The target was LP1G.18, from Lysinibacillus.

Target sequence: MILVINEKESAVLALHLAIMRKSYKKLIKRDYKARRDVLMQSYDYLLEMVKEAVESENEVNEVHLDELDREVLCAVLSSYVDKLGEIDLNEEMIEQLQTMKELELRCKELMQCEHETA

Starting nanobody, numbered sequentially like the target: QVQLQESGGGLVQAGGSLRLSCAVSGSFSSIFIMDWYRQAPGKQRELVASLILSLYADYADSVKGRFTITRDNAKNTVYLQMNSLKPEDTAVYYCHAKTFFGLGDDSADQYWGQGTQVTVSS

The predicted pose of the binder on its target:
């Protein structure tokens, strides 16, 4: 699957993936050692691809996502959106939250075909 | 906020089966990890099964091949299918969820259900 992101989406996503990395690492560190490496590799792949998109001169960039990448991204976006909806935000953070909400919806749409297996 | 409610426990003879359900209210899509724990009288609570996202299921050695954890996103529910039950599986079973919210340094938020009793007679 391909996630298509513009310059603004790339910048907001790169910033928040970088900020959330420590919390993500703590989440997976204790009882999930067998899966820790693939879960961190997926997160760091997302972060690296989005940072490369920020550094590019392209108005739009394509990020290739495997099944794990999509699930990690969607869970991160949902957690961010839920948590920021609970606090007072300044105007810049409100715009960033709106960008992340739009990305969350797009990610959930990408995952919909995975729910049709019976 | 996330709330968890277990159901499906009860009394069953050895060799029988039960399916536990964990109904989730609140933000189901933000849950990264769903676990089942159990606690027998006089013992410490132990991890039985873990499901990371919808992809990775891991099990305690004592239940491998007999128990299966699954997630139904359409029903906001997690299941533990328990087959070939033994008296040693008798315990209170707890549903547990982890999200990661970085409020302060305390790591991911955790949520526990109230537990459901499983009793396996010999």
């Amino acid at each position: 699957m391909i996630l298509v992101i513009n310059e603004k989406e790339s910048a907001v996503l790169a910033l928040h993936l970088a900020i959330m990395r420590k919390s993500y690492k703590k989440l997976i560190k204790r009882d999930y050692k067998a899966r820790r490496d693939v879960l961190m590799q997926s997160y760091d792949y997302l972060l690296e691809m989005v940072k490369e998109a920020v550094e590019s001169e392209n108005e739009v960039n394509e990020v290739h996502l495997d099944e794990l990448d999509r699930e990690v991204l969607c869970a991160v976006l949902s957690s961010y959106v839920d948590k920021l909806g609970e606090i007072d935000l300044n105007e810049e953070m409100i715009e960033q939250l709106q960008t992340m909400k739009e990305l969350e919806l797009r990610c959930k749409e990408l995952m919909q075909c995975e729910h049709e297996t019976a | 906020q996330v709330q968890l409610q277990e159901s499906g426990g009860g009394l069953v003879q050895a060799g029988g089966s039960l399916r536990l359900s964990c109904a989730v209210s609140g933000s189901f899509s933000s849950i990264f990890i769903m676990d089942w724990y159990r606690q027998a009288p006089g013992k410490q609570r132990e991890l039985v099964a873990s499901l990371i996202l919808s992809l990775y299921a891991d099990y305690a050695d004592s239940v491998k091949g007999r128990f299966t954890i699954t997630r139904d996103n359409a029903k906001n529910t997690v299941y533990l299918q328990m087959n070939s039950l033994k008296p040693e599986d008798t315990a209170v079973y707890y549903c547990h969820a982890k999200t990661f919210f970085g409020l302060g340094d305390d790591s991911a938020d955790q949520y526990w259900g109230q537990g459901t009793q499983v009793t396996v007679s010999s």

All structures and outcomes described here were computed, and none rests on a measured affinity.

The first step, Y56→F in the binder's CDR2, left the modelled interface about as good as before and was not kept. Phenylalanine lay against target R35, V38 and L68 just as tyrosine had, suggesting that the hydroxyl added little.

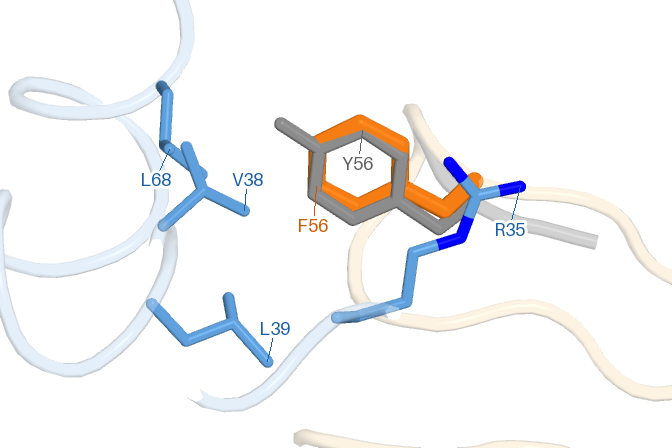
Y56→F beside target R35, V38, L39 and L68, with the old side chain in gray, the new in orange and target residues in blue. Dashes in these pictures mark polar contacts in a single prediction; the discussion ignores those that don't recur across predictions.

The pair I33→G/G102→A was predicted to boost binding and became the best design so far. In CDR1, glycine gave up most of isoleucine's contact with target Y32, which binder F32 now reached. In CDR3, where glycine had only grazed target S23, alanine's methyl group met M20 and Y80. Extra room at one site or nonpolar contact at the other could account for the gain.

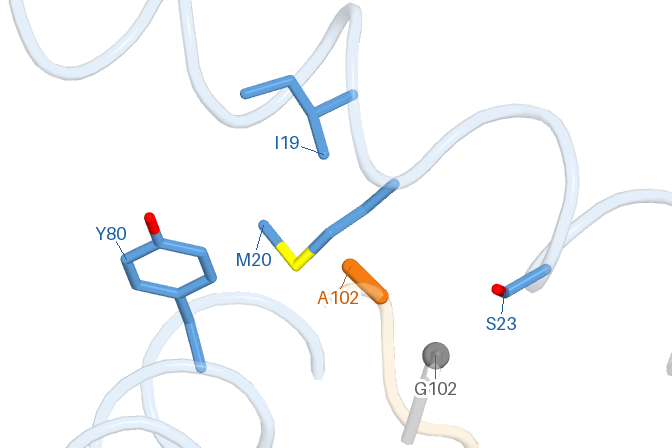
G102→A with target I19, M20, S23 and Y80.

With Y56→L/D58→A/F100→S, the modelled interface deteriorated sharply. Leucine still touched target R35 and L68, but alanine could not keep aspartate's salt bridge to R35. Serine, lying against target S79 and K83, abandoned the largely hydrophobic patch of M20, S23, Y24, L27 and V76 that phenylalanine had covered. The binder also shifted, and both losses plausibly contributed.

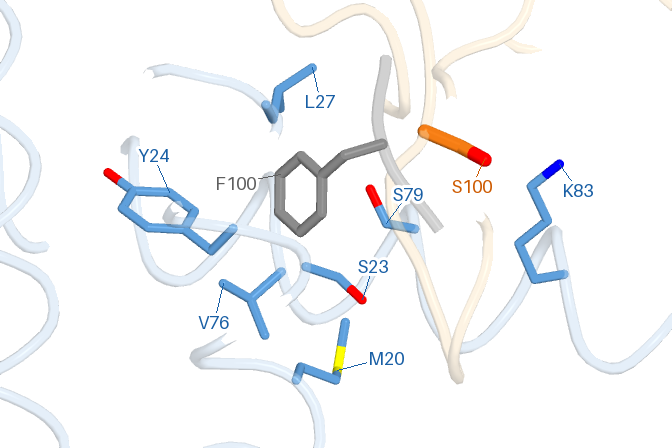
F100→S among target M20, S23, Y24, L27, V76, S79 and K83.

The L53→F/A102→T variant was predicted to bind worse than the best design so far. Phenylalanine extended the contact at 53 from target E71 to L68, V72 and A75, but binder S54 lost its backbone hydrogen bond to E71. The more polar threonine left target M20 and Y80, offering a second possible cause.

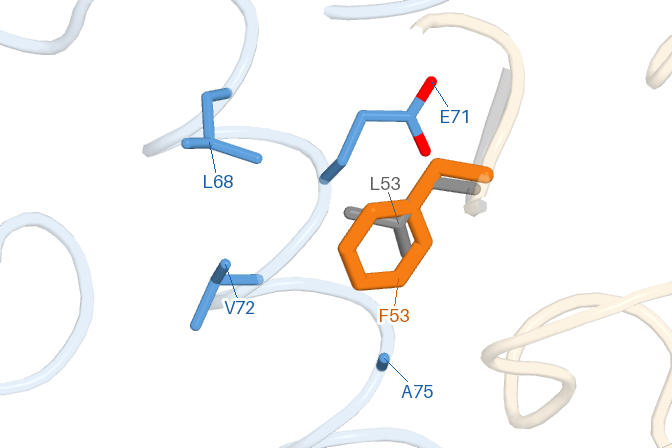
L53→F near target L68, E71, V72 and A75.

On its own, A102→V made no appreciable difference to predicted binding, so alanine stayed. Valine kept target M20 and Y80 and added K83, while binder F100 lost a backbone hydrogen bond to target S79. Since valine resembles threonine in shape, branching alone seemed an unlikely explanation for the preceding result.

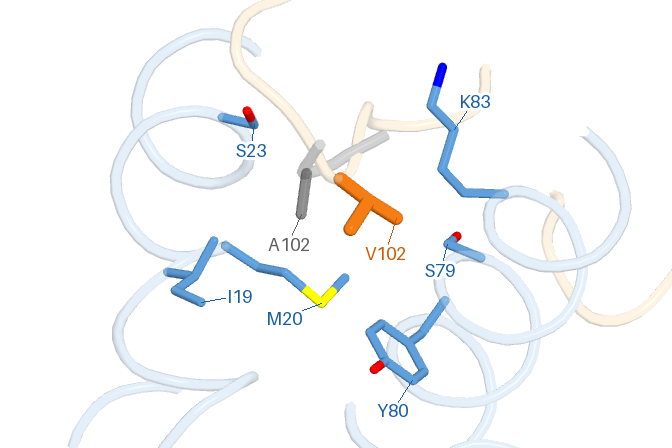
A102→V with target I19, M20, S23, S79, Y80 and K83.

G33→I/S50→I/L55→A was predicted to diminish binding greatly. The isoleucines met target L27 and D31 from position 33 and Y32 from the previously unengaged position 50, while binder F32 lost that tyrosine. Alanine retained almost none of leucine's contact with target E67, L68 and E71, and the salt bridge from binder D58 to target R35 disappeared. Crowding and lost packing may have acted together.

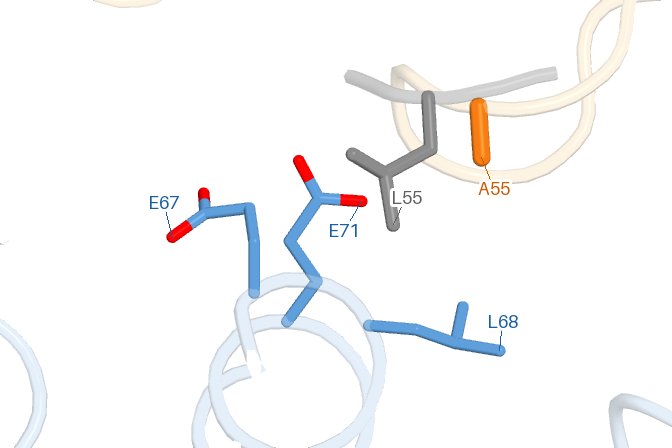
L55→A beside target E67, L68 and E71.

The next step, L53→P/Y56→V/K98→R, was predicted to bind far worse. Proline added target V72 and A75 to the contact with E71, though its ring may have strained CDR2. Valine stayed with target R35 but could not reach V38 or L68. Arginine preserved lysine's salt bridge to target D31 without its hydrogen bond to Y32.

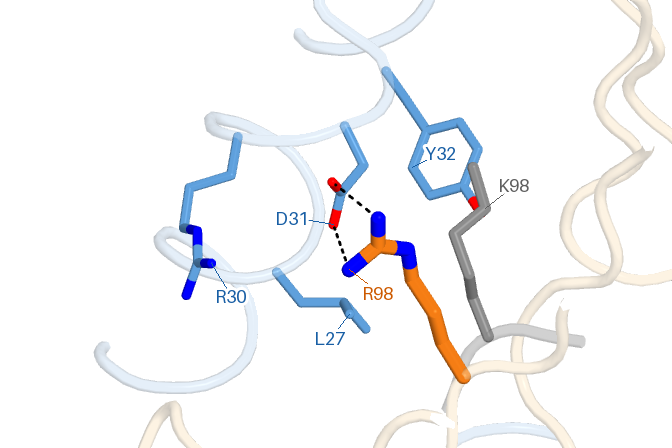
K98→R with target L27, R30, D31 and Y32.

The modelled interface deteriorated greatly under G33→K/I52→W/F100→Y. Lysine pressed against target Y32, tryptophan added I28 to isoleucine's partners Y32 and L39, and tyrosine kept phenylalanine's patch while hydrogen bonding to the backbone of target M20. Binder F32, however, again lost target Y32. The added contacts did not explain the decline, although three larger side chains may have overfilled the interface.

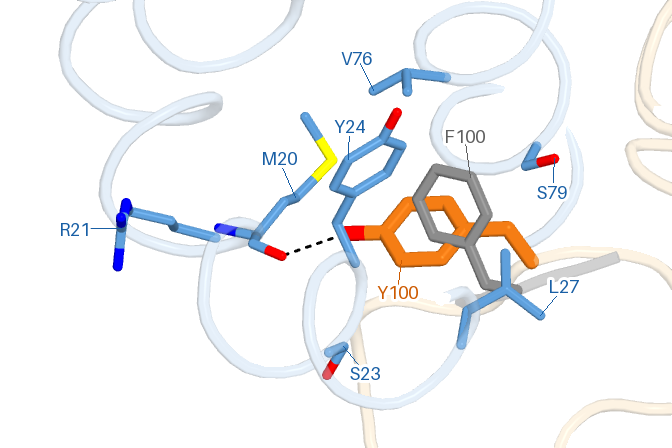
F100→Y among target M20, R21, S23, Y24, L27, V76 and S79.

The single replacement S30→R in CDR1 was predicted to diminish binding. Arginine stayed against target S78 and S79 and formed a salt bridge with D82, but the backbone hydrogen bond to S79 was lost. The ion pair apparently did not repay the cost of fitting a long, flexible side chain there.

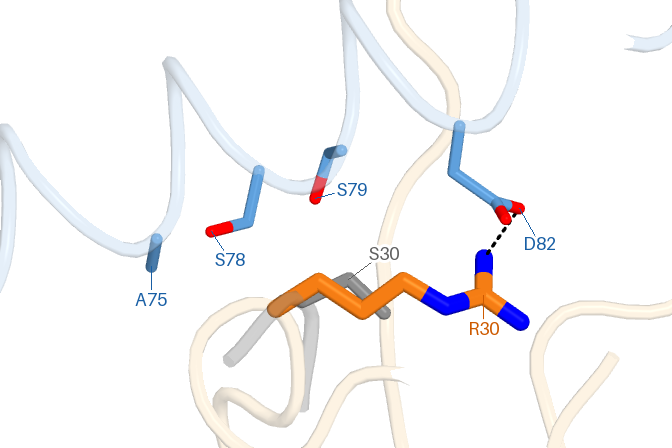
S30→R near target A75, S78, S79 and D82.

With S54→H/L55→T, the binder was predicted to bind worse. Histidine kept the backbone hydrogen bond to target E71, added another and reached H115. Threonine also bonded to E71 and still touched L68, but no longer packed against E67 or E71. These polar contacts may have been a poor exchange for leucine's broader nonpolar surface.

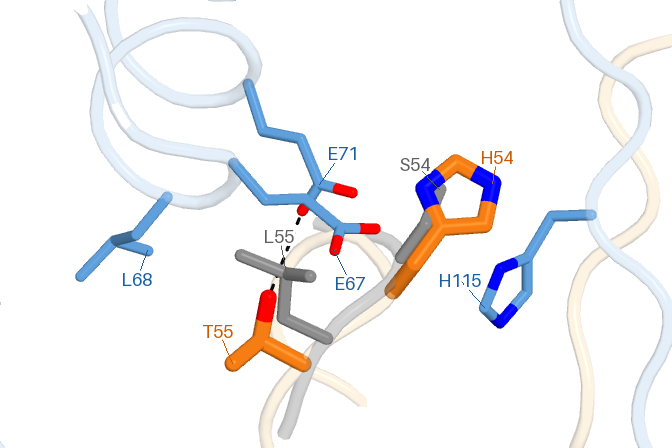
S54→H/L55→T beside target E67, L68, E71 and H115.

G33→F/L55→W caused the modelled interface to deteriorate. Tryptophan turned from target E67 and E71 toward R35, V38 and L39, keeping L68. Phenylalanine settled against target L27, while binder F32 lost target Y32 and binder K98 lost its salt bridge to D31. Bulk at 33 may have disturbed these neighbours, but its effect was not isolated.

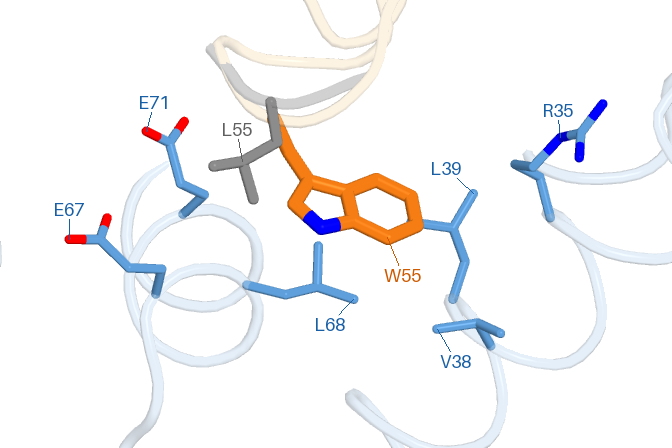
L55→W with target R35, V38, L39, E67, L68 and E71.

After S29→F in CDR1, the modelled interface improved, and this became the best design so far. Serine had offered a hydrogen bond to target K108, whereas the ring packed against C74, K108, M111 and Q112. Covering the two sulfur-containing residues and the aliphatic parts of lysine and glutamine probably outweighed the lost bond. Binder D109 also gained a salt bridge to target K83, although binder F100 lost its backbone bond to S79.

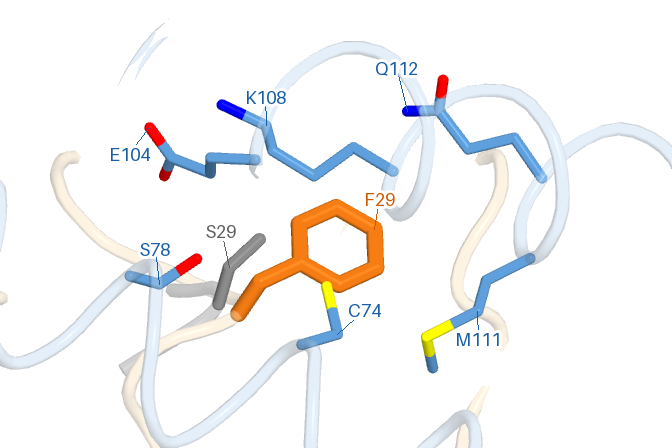
S29→F among target C74, S78, E104, K108, M111 and Q112.

Predicted binding was essentially unchanged by L103→F, which was not carried forward. Leucine had only brushed target K83, and the ring's new contact with L84 brought no evident benefit.

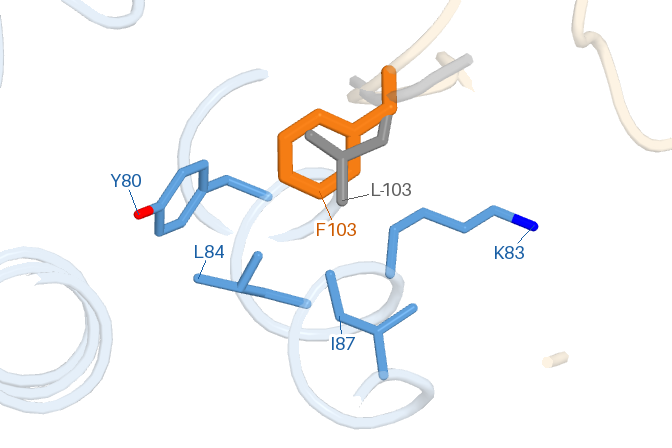
L103→F near target Y80, K83, L84 and I87.

S27→L/F32→V/S50→I was predicted to diminish binding severely. Leucine touched target D82 as serine had, but valine kept only L27 from phenylalanine's cluster of target Y24, L27, I28, Y32 and L39. Isoleucine moved against target Y32, and binder K98 lost its hydrogen bond to that residue. The emptied hydrophobic site was a likely cause, though isoleucine at 50 had also featured in an earlier large decline.

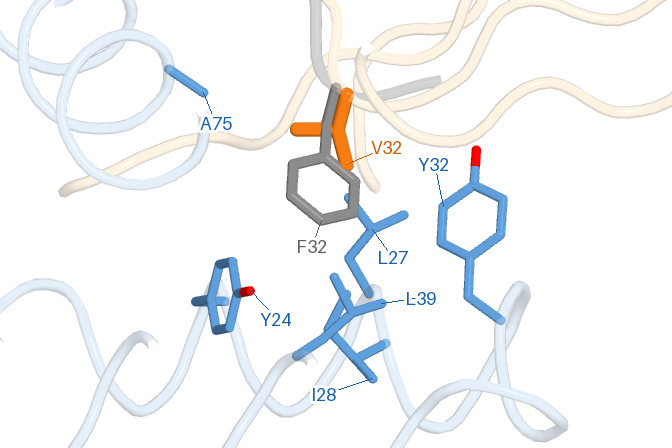
F32→V with target Y24, L27, I28, Y32, L39 and A75.

L103→I neither improved nor weakened the modelled interface appreciably, and leucine was retained. Isoleucine lay more fully against target K83, but the position seemed indifferent among the hydrophobic residues tried.

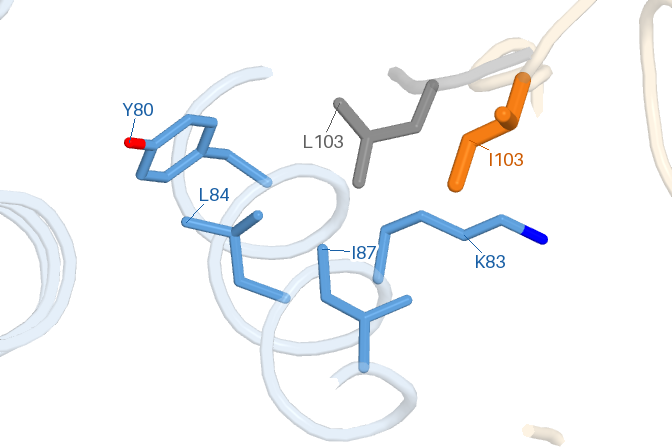
L103→I near target Y80, K83, L84 and I87.

The combination S27→R/D58→K/K98→R was predicted to bind worse. Arginine at 27 gained a salt bridge to target D82, but reversing the charge at 58 removed the one to R35. Arginine at 98 still paired with target D31, yet lost the hydrogen bond to Y32 and approached the like-charged R30. The new ion pair apparently could not offset these changes.

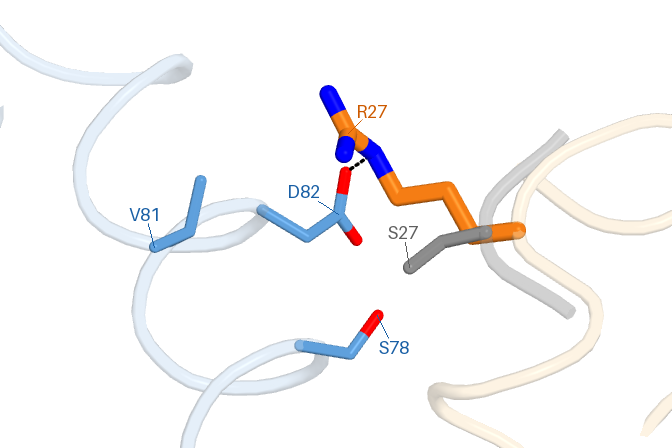
S27→R beside target S78, V81 and D82.

A108→S in CDR3 left predicted binding much the same and was set aside. Alanine had scarcely reached target L27 and R30, and serine made no lasting contact, as expected at the interface's edge.

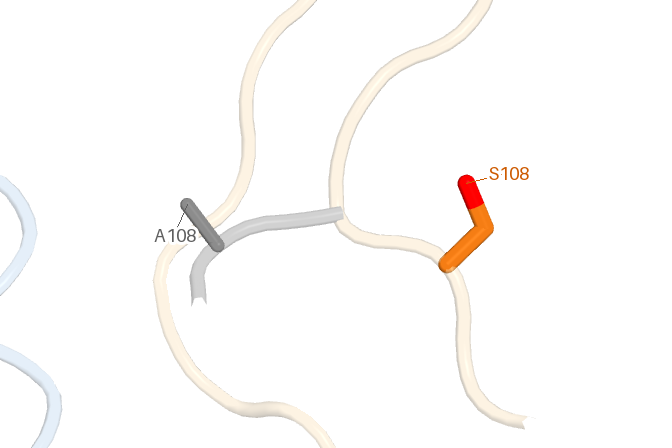
A108→S, with the old binder laid onto the new pose and no target residue close enough to draw.

With F32→M/I52→V/F101→N, the modelled interface improved, and the replacements were kept. Methionine held target Y24, L27 and Y32 but released I28 and L39. Valine kept Y32 and L39 while leaving R35, and asparagine lay against K83 as phenylalanine had. New backbone hydrogen bonds joined binder G33 to target Y32, and binder F100 and A102 to target S79. Slimmer side chains may have let the loops settle closer, but no single replacement could be credited.

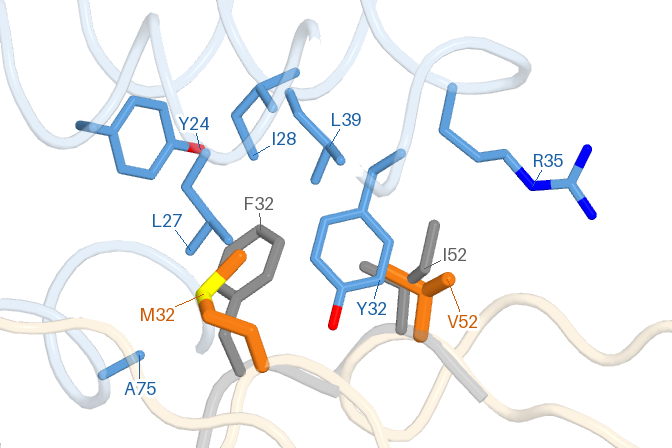
F32→M/I52→V among target Y24, L27, I28, Y32, R35, L39 and A75.

This design was the best overall. It carried S29→F/F32→M/I33→G/I52→V/F101→N/G102→A, had a confidently modelled interface and was predicted to bind far better than the starting nanobody.

Final sequence: QVQLQESGGGLVQAGGSLRLSCAVSGSFFSIMGMDWYRQAPGKQRELVASLVLSLYADYADSVKGRFTITRDNAKNTVYLQMNSLKPEDTAVYYCHAKTFNALGDDSADQYWGQGTQVTVSS

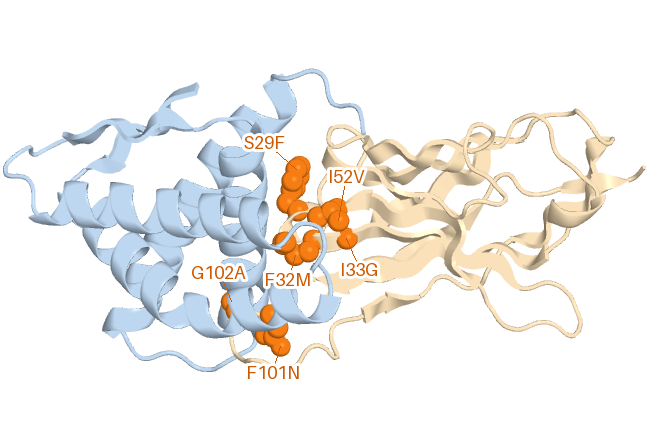
The whole final complex, with the target in pale blue, the binder in pale orange and side chains differing from the start as orange spheres.

Taken together, the predictions favored well-fitted nonpolar side chains against this largely helical surface. The clearest evidence was for phenylalanine at binder position 29, against target C74, K108, M111 and Q112. Mostly combined replacements also pointed to phenylalanine at 100 over target M20, Y24, L27 and V76, methionine or phenylalanine at 32, leucine at 55 and an aromatic ring at 56. Compact residues suited the binder positions nearby: glycine at 33, serine at 30 and 50, valine at 52, and alanine or valine at 102. Binder D58 and K98 supplied complementary charges to target R35 and D31, while positions 103 and 108 tolerated the modest changes tried.

The predictions disfavored designs that added bulk around target Y32, cut back the side chains at binder positions 55 or 100, put valine at 32 or removed the acid at 58. Arginines aimed at target D82 brought no predicted gain, and additional contacts were not in themselves a sign of a better design.